The target was holo-[acyl-carrier-protein] synthase from Neorickettsia.

Target sequence: MKKKTSIGVDIVKLSRIEKVLELYQQKFLSRFFDMNEIKEAKAHCGKGMVSYLAKRFAAKEAIIKARGHGIGLAIKQISIRNNCKGKPFIYFKDRMLRNSQISLSDDGDYAIAFVVLGDRI

Starting nanobody (VHH), numbered sequentially along the chain: QVQLQESGGGLVQPGGSLRLSCAASGFTFSSVYMYWVRQAPEKGLEWVSTINDDGSRTYYADSVKGRFTVSRDNAKNTLYLQMNSLKPEDAAQYYCAKATKTSSGDQLNYRGQGTQVTVSS

Here is the predicted structure of the unmutated complex.
């Protein structure tokens, strides 16, 4: 039996996300995030919204890297949602990836996402 | 050939400290990001810390912020993890890792054999 674990990492500048959000506004949001993520992001203010989006953008890029292939996956089919304790989980097409793990952190002008995929996408 | 070797694990009491080392060879250590990850028995791989190529930026999982410090000595090709205020939940096999750049982006493909950290009273 083969059990494969794939690991992806991405680091995103918060200031870059801030600039893209300023330039493209809803076009940026609707292209890269699902409606749940957009609604939650808009519940934050200012830098909090930018941090939220940067972590999710980095998470989605890390997931794509962990797969090792880039074509055929719409990035907004990936949804990163927190539980009540603030722990993030990966959803794909509204189903939780139970055998996968994600870690998100930001400090200063950077966000990092570290993804371990145990499930096939 | 890439080689990573972790050391410095051991048995400590809660509240104690350990300093892990990772000796690296077979690649240009000073030009890559390095990672600490850990795995407890029957658990998935968990990200702990990341450090950029020159050590100017560090990143930590929320569970270890303020207790763990990652550092590197590029002259000695060595990565370090200072672990203070250790808790039973920190007990795990600890690995250092490096990313490999691919056409799709960075993937975390190499890790050492690990070093065991046990926290018990």
């Amino acid at each position: 039996m083969k059990k494969k674990t794939s690991i992806g990492v991405d680091i995103v500048k918060l200031s870059r996300i801030e600039k893209v959000l300023e330039l493209y506004q809803q076009k940026f949001l609707s292209r890269f995030f699902d409606m749940n993520e957009i609604k939650e992001a808009k519940a934050h203010c200012g830098k909090g919204m930018v941090s939220y989006l940067a972590k999710r953008f980095a998470a989605k890029e890390a997931i794509i890297k962990a797969r090792g292939h880039g074509i055929g996956l719409a990035i907004k089919q990936i949804s990163i949602r927190n539980n009540c304790k603030g722990k993030p989980f990966i959803y794909f097409k509204d189903r939780m990836l139970r055998n996968s793990q994600i870690s998100l952190s930001d400090d200063g002008d950077y966000a990092i996402a570290f993804v371990v995929l145990g499930d096939r996408i | 050939q890439v080689q990573l070797q972790e050391s410095g694990g051991g048995l400590v009491q809660p509240g104690g400290s350990l300093r892990l080392s990772c000796a690296a060879s077979g690649f240009t250590f000073s030009s890559v990001y390095m990672y600490w990850v850990r795995q407890a028995p029957e658990k998935g791989l968990e990200w702990v810390s990341t450090i950029n190529d020159d050590g100017s930026r560090t990143y930590y999982a929320d569970s270890v912020k303020g207790r763990f410090t990652v550092s590197r000595d590029n002259a000695k090709n060595t990565l370090y993890l200072q672990m203070n205020s250790l808790k039973p939940e920190d007990a795990a096999q600890y690995y250092c890792a490096k990313a490999t750049k691919t056409s799709s982006g960075d993937q975390l493909n190499y890790r050492g054999q690990g070093t065991q950290v046990t926290v018990s009273s």

All structures here were computer models, and all effects on binding were predicted from them rather than measured.

## Variant 1: positions 58, 105 and 107

Following T to K at position 58, G to W at 105 and Q to M at 107, the nanobody showed far weaker predicted binding than the starting design. Its Q107 had rested against target K65 and hydrogen-bonded to that residue's backbone, a bond methionine's side chain cannot make. The other two positions had only grazed the target. No reliable pose emerged, so the cause stayed uncertain.

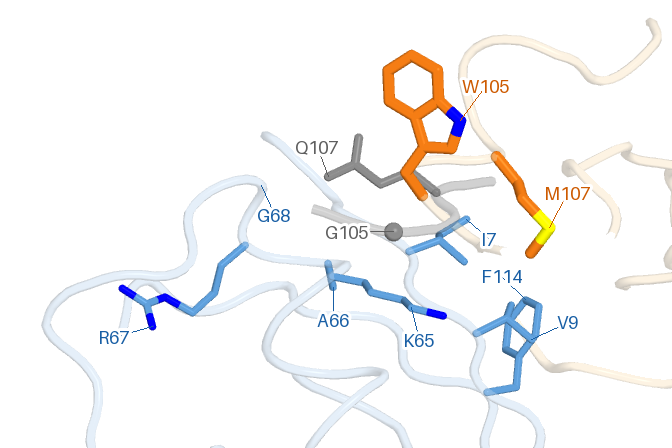
Q to M at 107 and G to W at 105 are overlaid on the earlier pose, with old side chains gray, new ones orange, and target I7, V9, K65, G68 and F114 among the residues in blue. Throughout, dashed lines are the polar contacts of just the one model drawn; a bond that most other predictions lack is treated as absent in the text.

## Variant 2: positions 33, 57, 59 and 108

With Y to M at positions 33 and 59, R to F at 57 and L to A at 108, the binder's predicted hold loosened. F57 still lay against target Y110 but lacked arginine's hydrogen bond to it. M59 let go of target I11 and Y110, and the short A108 lost target I7 and F114. The pose shifted and other hydrogen bonds disappeared, losses that new packing elsewhere apparently could not repay.

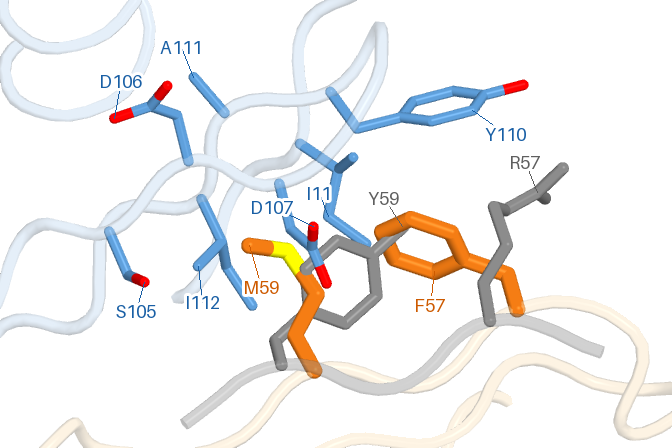
Y to M at 59 and R to F at 57 appear with target I11, S105, D106, Y110 and I112.

## Variant 3: positions 53 and 57

D to W at position 53 and R to A at 57 left the modelled hold far looser. Binder D53 had no stable contact, whereas alanine removed the side chain that had engaged target Y110. Either that loss or the added bulk could have been responsible, and there was no dependable pose to distinguish them.

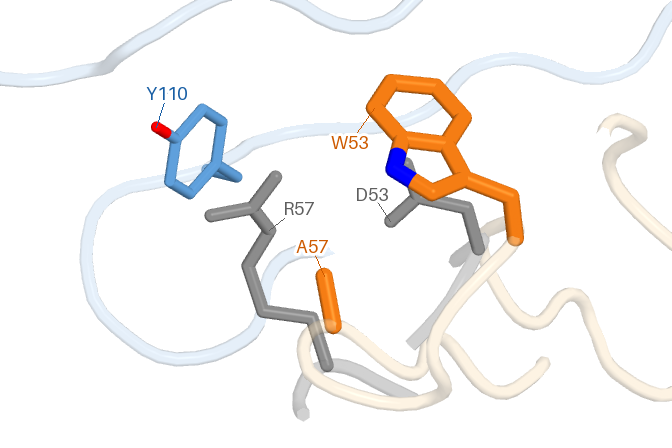
R to A at 57 and D to W at 53 appear with target Y110.

## Variant 4: positions 59 and 106 to 108

The variant with Y to I at position 59, D to N at 106, Q to W at 107 and L to W at 108 was predicted to be strongly affinity-reducing. In a shifted pose, I59 kept target I112 but lost I11 and Y110. W107 traded target K65 for I7, and W108 found no lasting partner. The starting design remained the incumbent, the best so far.

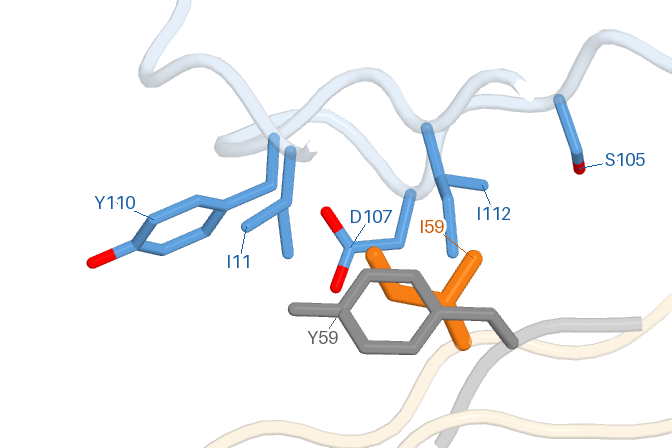
Y to I at 59 appears with target I11, S105, D107, Y110 and I112.

## Variant 5: positions 33, 106 and 109

Following Y to L at position 33, D to K at 106 and N to H at 109, predicted binding improved. In the binder's CDR3 loop, D106 had only brushed the target and N109 had no stable contact. Now K106 lay against target R67 and G68, and H109 against target I7, perhaps helped by lysine's reach and histidine's flat ring. L33 only skimmed target I11, and binder Q107 lost its side-chain bond to target K65. All three substitutions entered the new incumbent.

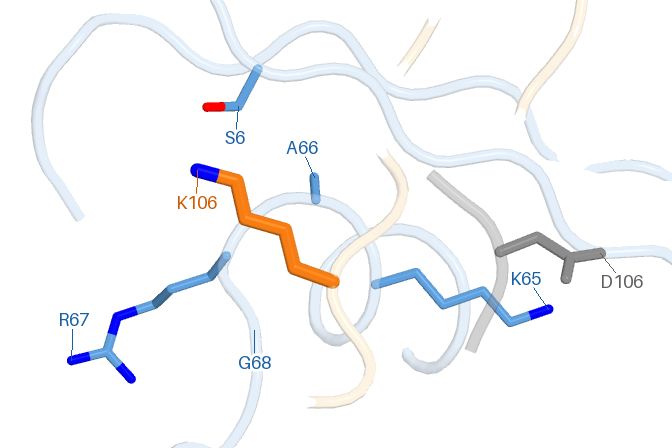
D to K at 106 appears near target K65, R67 and G68, with the old binder overlaid on the new pose.

## Variant 6: positions 33, 57 and 104

With L to K at position 33, R to A at 57 and S to G at 104, the computed hold loosened sharply. The substitutions put a charge where leucine had grazed the target's nonpolar I11, removed arginine's packing against target Y110, and probably made CDR3 floppier. Without a trustworthy pose, each remained only a possible cause.

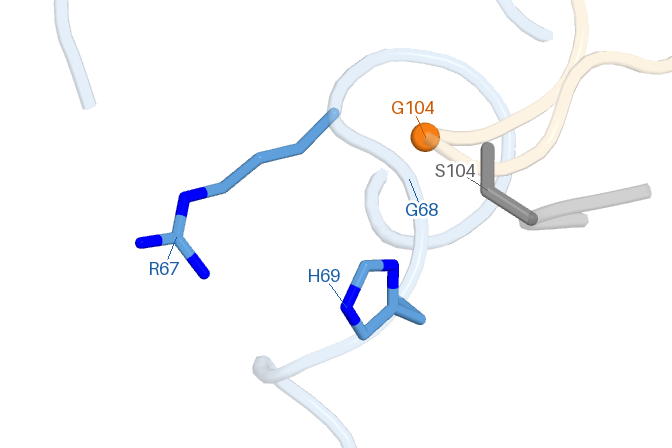
S to G at 104 is overlaid on the earlier pose beside target R67, G68 and H69.

## Variant 7: positions 58 and 104

T to H at position 58 and S to L at 104 left the predicted hold much looser than the incumbent's. H58 brushed target D107 just as threonine had. Serine had grazed target G68 and H69, while leucine made equally faint contact with target K4, S6 and A66 through G68. These small changes did not explain so large a drop.

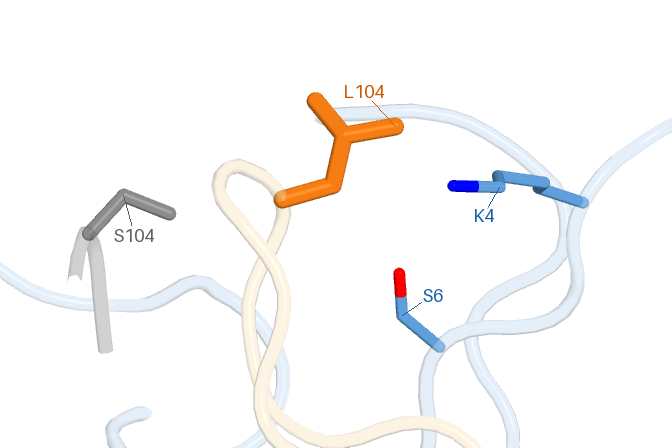
S to L at 104 appears near target K4 and S6, with the old binder overlaid on the new pose.

## Variant 8: positions 106 and 109

Reverting K to D at position 106 and H to N at 109 was predicted to reduce affinity. D106 lost the packing against target R67 and G68, and N109 lost target I7, although binder S104 settled onto target G68. Because binder L33 stayed, this showed that K106 and H109 contributed as a pair, without separating their shares.

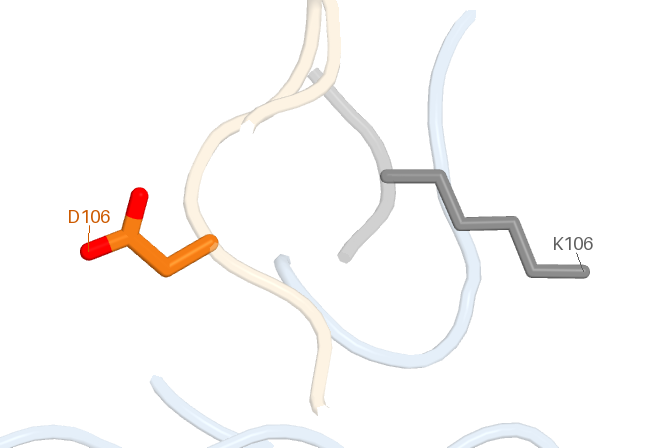
K to D at 106 is shown with the old binder overlaid on the new pose and no target residue near enough to draw.

## Variant 9: positions 58 and 104

Following T to Y at position 58 and S to V at 104, modelled binding was severely impaired. The original residues had touched the target only lightly, at D107 and at G68 and H69 respectively. Those contacts offered little explanation, and the variant could not be placed reliably.

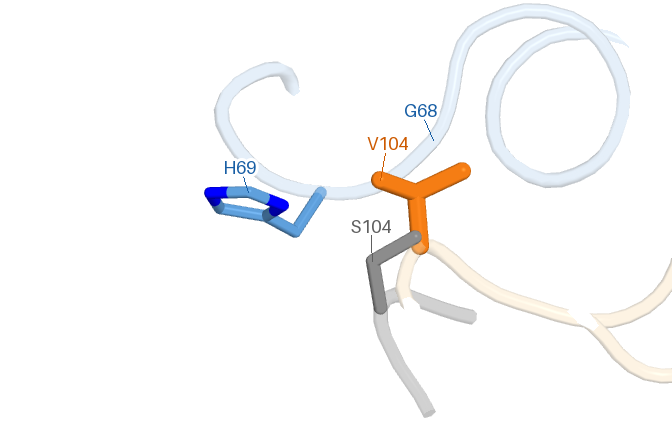
S to V at 104 is overlaid on the earlier pose beside target G68 and H69.

## Variant 10: positions 35, 58, 59 and 107

With Y to M at position 35, T to I at 58, Y to D at 59 and Q to R at 107, the expected hold loosened greatly, and no convincing pose formed. In the incumbent, Y35 had met target F114, Y59 had covered target I11, D107, Y110 and I112, and Q107 had bonded to the target backbone at V9 and K65. Aspartate at 59 seemed especially ill suited to a largely nonpolar patch edged by an acid.

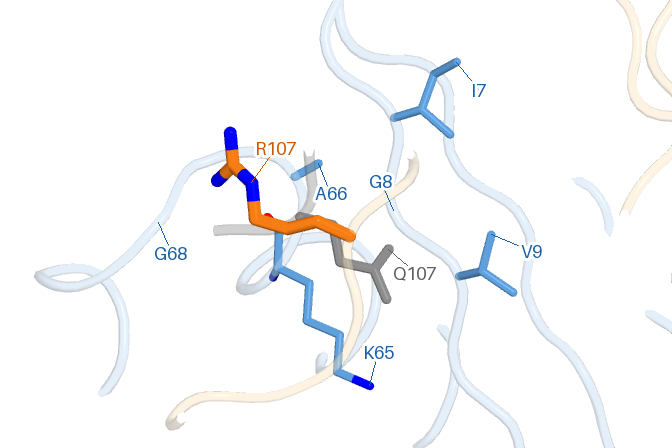
Q to R at 107 is overlaid on the earlier pose near target I7, V9 and K65.

## Variant 11: positions 33 and 106

L to E at position 33 and K to I at 106 left the computed hold far looser. E33 lost leucine's light touch on target I11, and I106 exchanged packing against target R67 and G68 for glancing contacts. Binder W47 and T50 also lost target S103 and I112, respectively. A new hydrogen bond from binder D62 to target S105 apparently did not compensate.

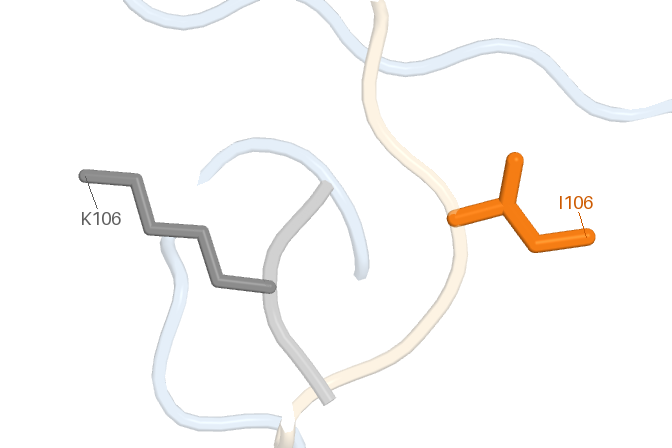
K to I at 106 is shown with the old binder overlaid on the new pose and no target residue within drawing range.

## Variant 12: positions 58, 59 and 106

The combination of T to S at position 58, Y to N at 59 and K to G at 106 was predicted to be strongly affinity-reducing. It removed both the ring lying across target I11, Y110 and I112 and the lysine reaching target R67 and G68. Lost packing was a plausible cause, though the new pose was too uncertain to read.

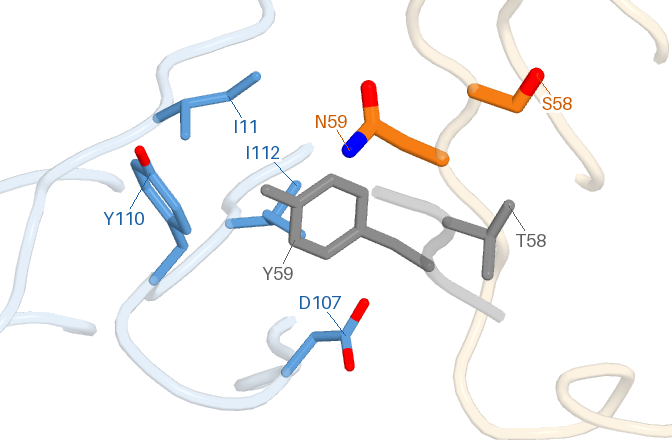
Y to N at 59 and T to S at 58 appear with target I11, D107, Y110 and I112.

## Variant 13: positions 59, 104, 106 and 109

Following Y to G at position 59, S to A at 104, K to Y at 106 and H to D at 109, predicted binding fell steeply, with no credible pose. Glycine had no side chain to replace tyrosine's broad contact, and aspartate put a charge where histidine had met target I7. Either could have hurt, as could the other substitutions.

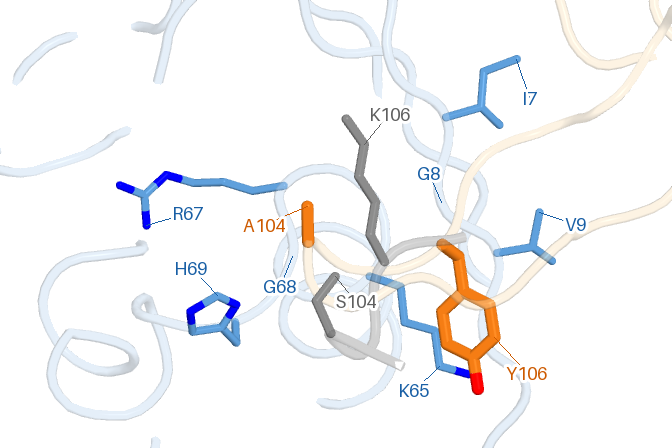
K to Y at 106 and S to A at 104 are overlaid on the earlier pose near target K65, R67, G68 and H69.

## Variant 14: positions 57 and 59

With R to F at position 57 and Y to K at 59, the modelled hold became far looser. Both original residues had leaned on target Y110. The CDR2 loop still carried a ring and a positive charge, now in exchanged places, which suggested that their placement mattered. No reliable pose was available to check this.

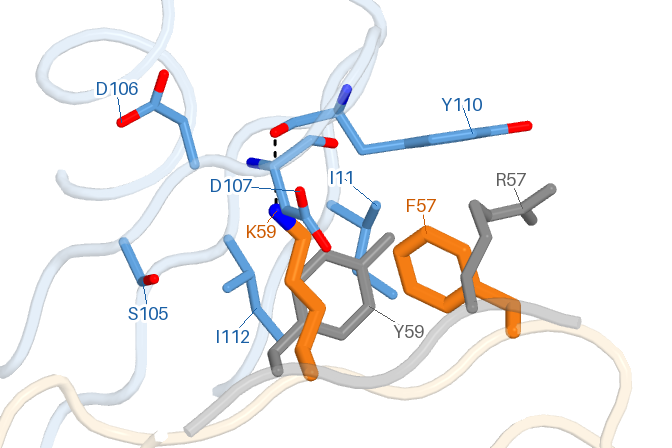
Y to K at 59 and R to F at 57 appear with target I11, D107, Y110 and I112.

## Variant 15: positions 56, 57, 102 and 106

S to G at position 56, R to A at 57, T to D at 102 and K to G at 106 left the predicted hold much looser. Positions 56 and 102 had no stable contact before or after, while A57 lost target Y110. The pose moved, and binder S104, G106 and L108 paired backbone to backbone with target I11, V9 and I7. Meanwhile, binder Y60 and K65 lost their hydrogen bonds to target S105, so the CDR3 gains seemed to come at a cost elsewhere.

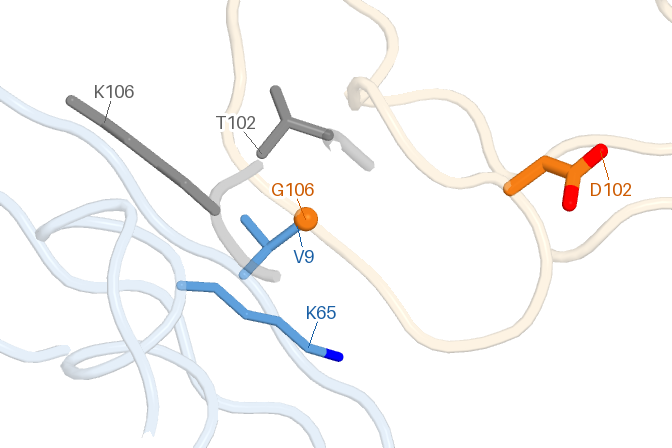
K to G at 106 and T to D at 102 appear with target V9 and K65, the old binder overlaid on the new pose.

## Variant 16: positions 105 to 107

Changing G to A at position 105, K to S at 106 and Q to L at 107 was computed to reduce affinity greatly. S106 lost target R67 and G68. L107, lacking glutamine's amide, lost the bond to target V9, left target K65 and only skimmed target I7 and G8. The binder shifted, again breaking hydrogen bonds to target S105.

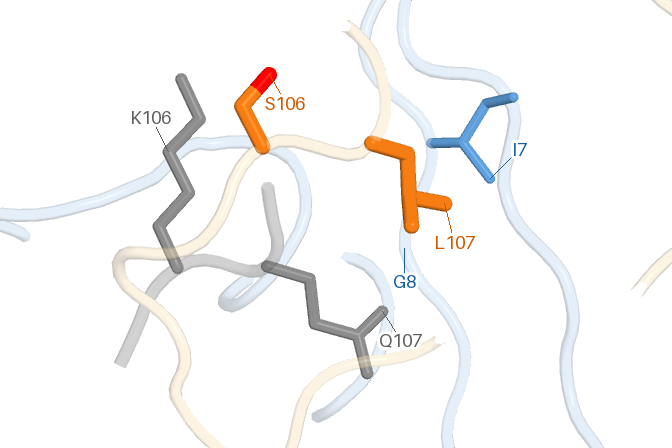
Q to L at 107 and K to S at 106 appear with target I7 and G8, the old binder overlaid on the new pose.

## Variant 17: positions 34 and 59

Following M to E at position 34 and Y to W at 59, the complex showed improved predicted binding. W59 kept all of tyrosine's partners, added target D106 and hydrogen-bonded to the backbone of target Y110. Elsewhere, binder R57 gained a salt bridge to target D107, binder L33 reached target V9, and the backbone of binder L45 bonded to target Q101.

Tryptophan's broader ring and NH donor offered the likeliest explanation, since position 34 had no stable contact either way, but neither substitution was tested alone. Both joined the incumbent.

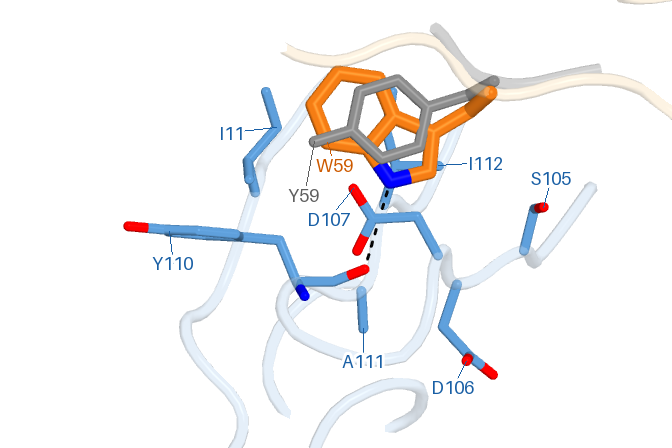
Y to W at 59 appears with target I11, D106, D107, Y110 and I112.

## Variant 18: positions 29, 100, 105 and 108

With F to E at position 29, T to S at 100, G to Q at 105 and L to D at 108, the predicted hold tightened. Glycine had merely brushed target H69, whereas Q105 rested against target I64 and hydrogen-bonded to the backbone of target G70. Glutamine's length and polar tip probably suited that spot. The other three positions had no lasting contact in either the incumbent or the variant, though indirect effects remained possible. Binder L45 lost its bond to target Q101. All four substitutions were kept.

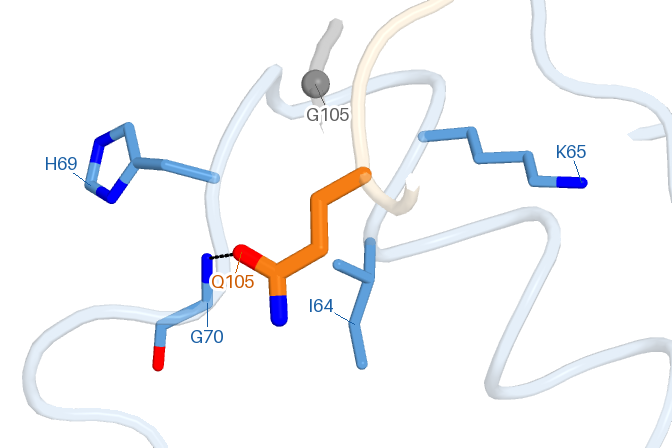
G to Q at 105 appears with target I64, K65, H69 and G70.

## What the predictions favored

Variant 18, which also carried the substitutions of variants 5 and 17, was the best overall. It had a confidently modelled interface and far better predicted binding than the start.

Final sequence: QVQLQESGGGLVQPGGSLRLSCAASGFTESSVLEYWVRQAPEKGLEWVSTINDDGSRTWYADSVKGRFTVSRDNAKNTLYLQMNSLKPEDAAQYYCAKASKTSSQKQDHYRGQGTQVTVSS

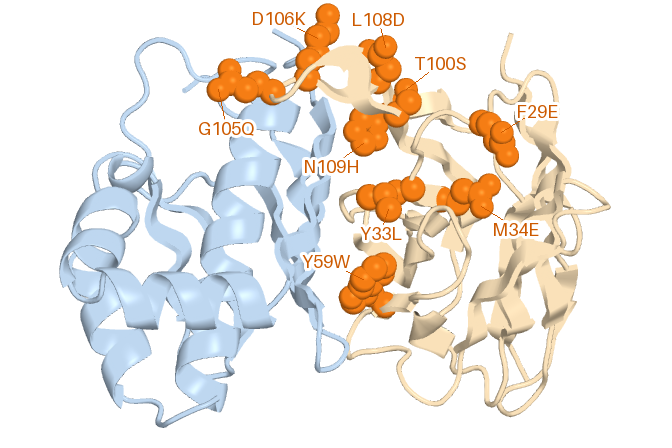
The final complex shows the target in pale blue and the binder in pale orange, with side chains that differ from the start as orange spheres.

The predictions favored aromatic and nonpolar cover for the target's strands. Binder L33 met target V9 and I11, binder Y35 and V37 met target F114, and binder T50 met target I112. The framework's W47 spanned target S103, S105, I112 and F114, though framework positions were never varied. Binder position 59 did best with a large aromatic, especially tryptophan. Nearby, the positive R57 formed salt bridges with target D107 and D109, and the backbone of binder Y60 bonded to target S105.

In CDR3, the models favored polar side chains able both to pack and to bond to the target's backbone: Q105 bonded to target G70, Q107 to target V9 and H109 to target I7. Lysine was retained at binder position 106, although its earlier packing was not among the final contacts.

The predictions argued against nonaromatic residues at binder position 59, against replacing R57, K106 or Q107, and against pose shifts that gave up target S105. Every variant altering binder T58 or S104 also fared far worse, despite their faint contacts. Since substitutions always came in groups, these preferences described combinations more securely than any single residue.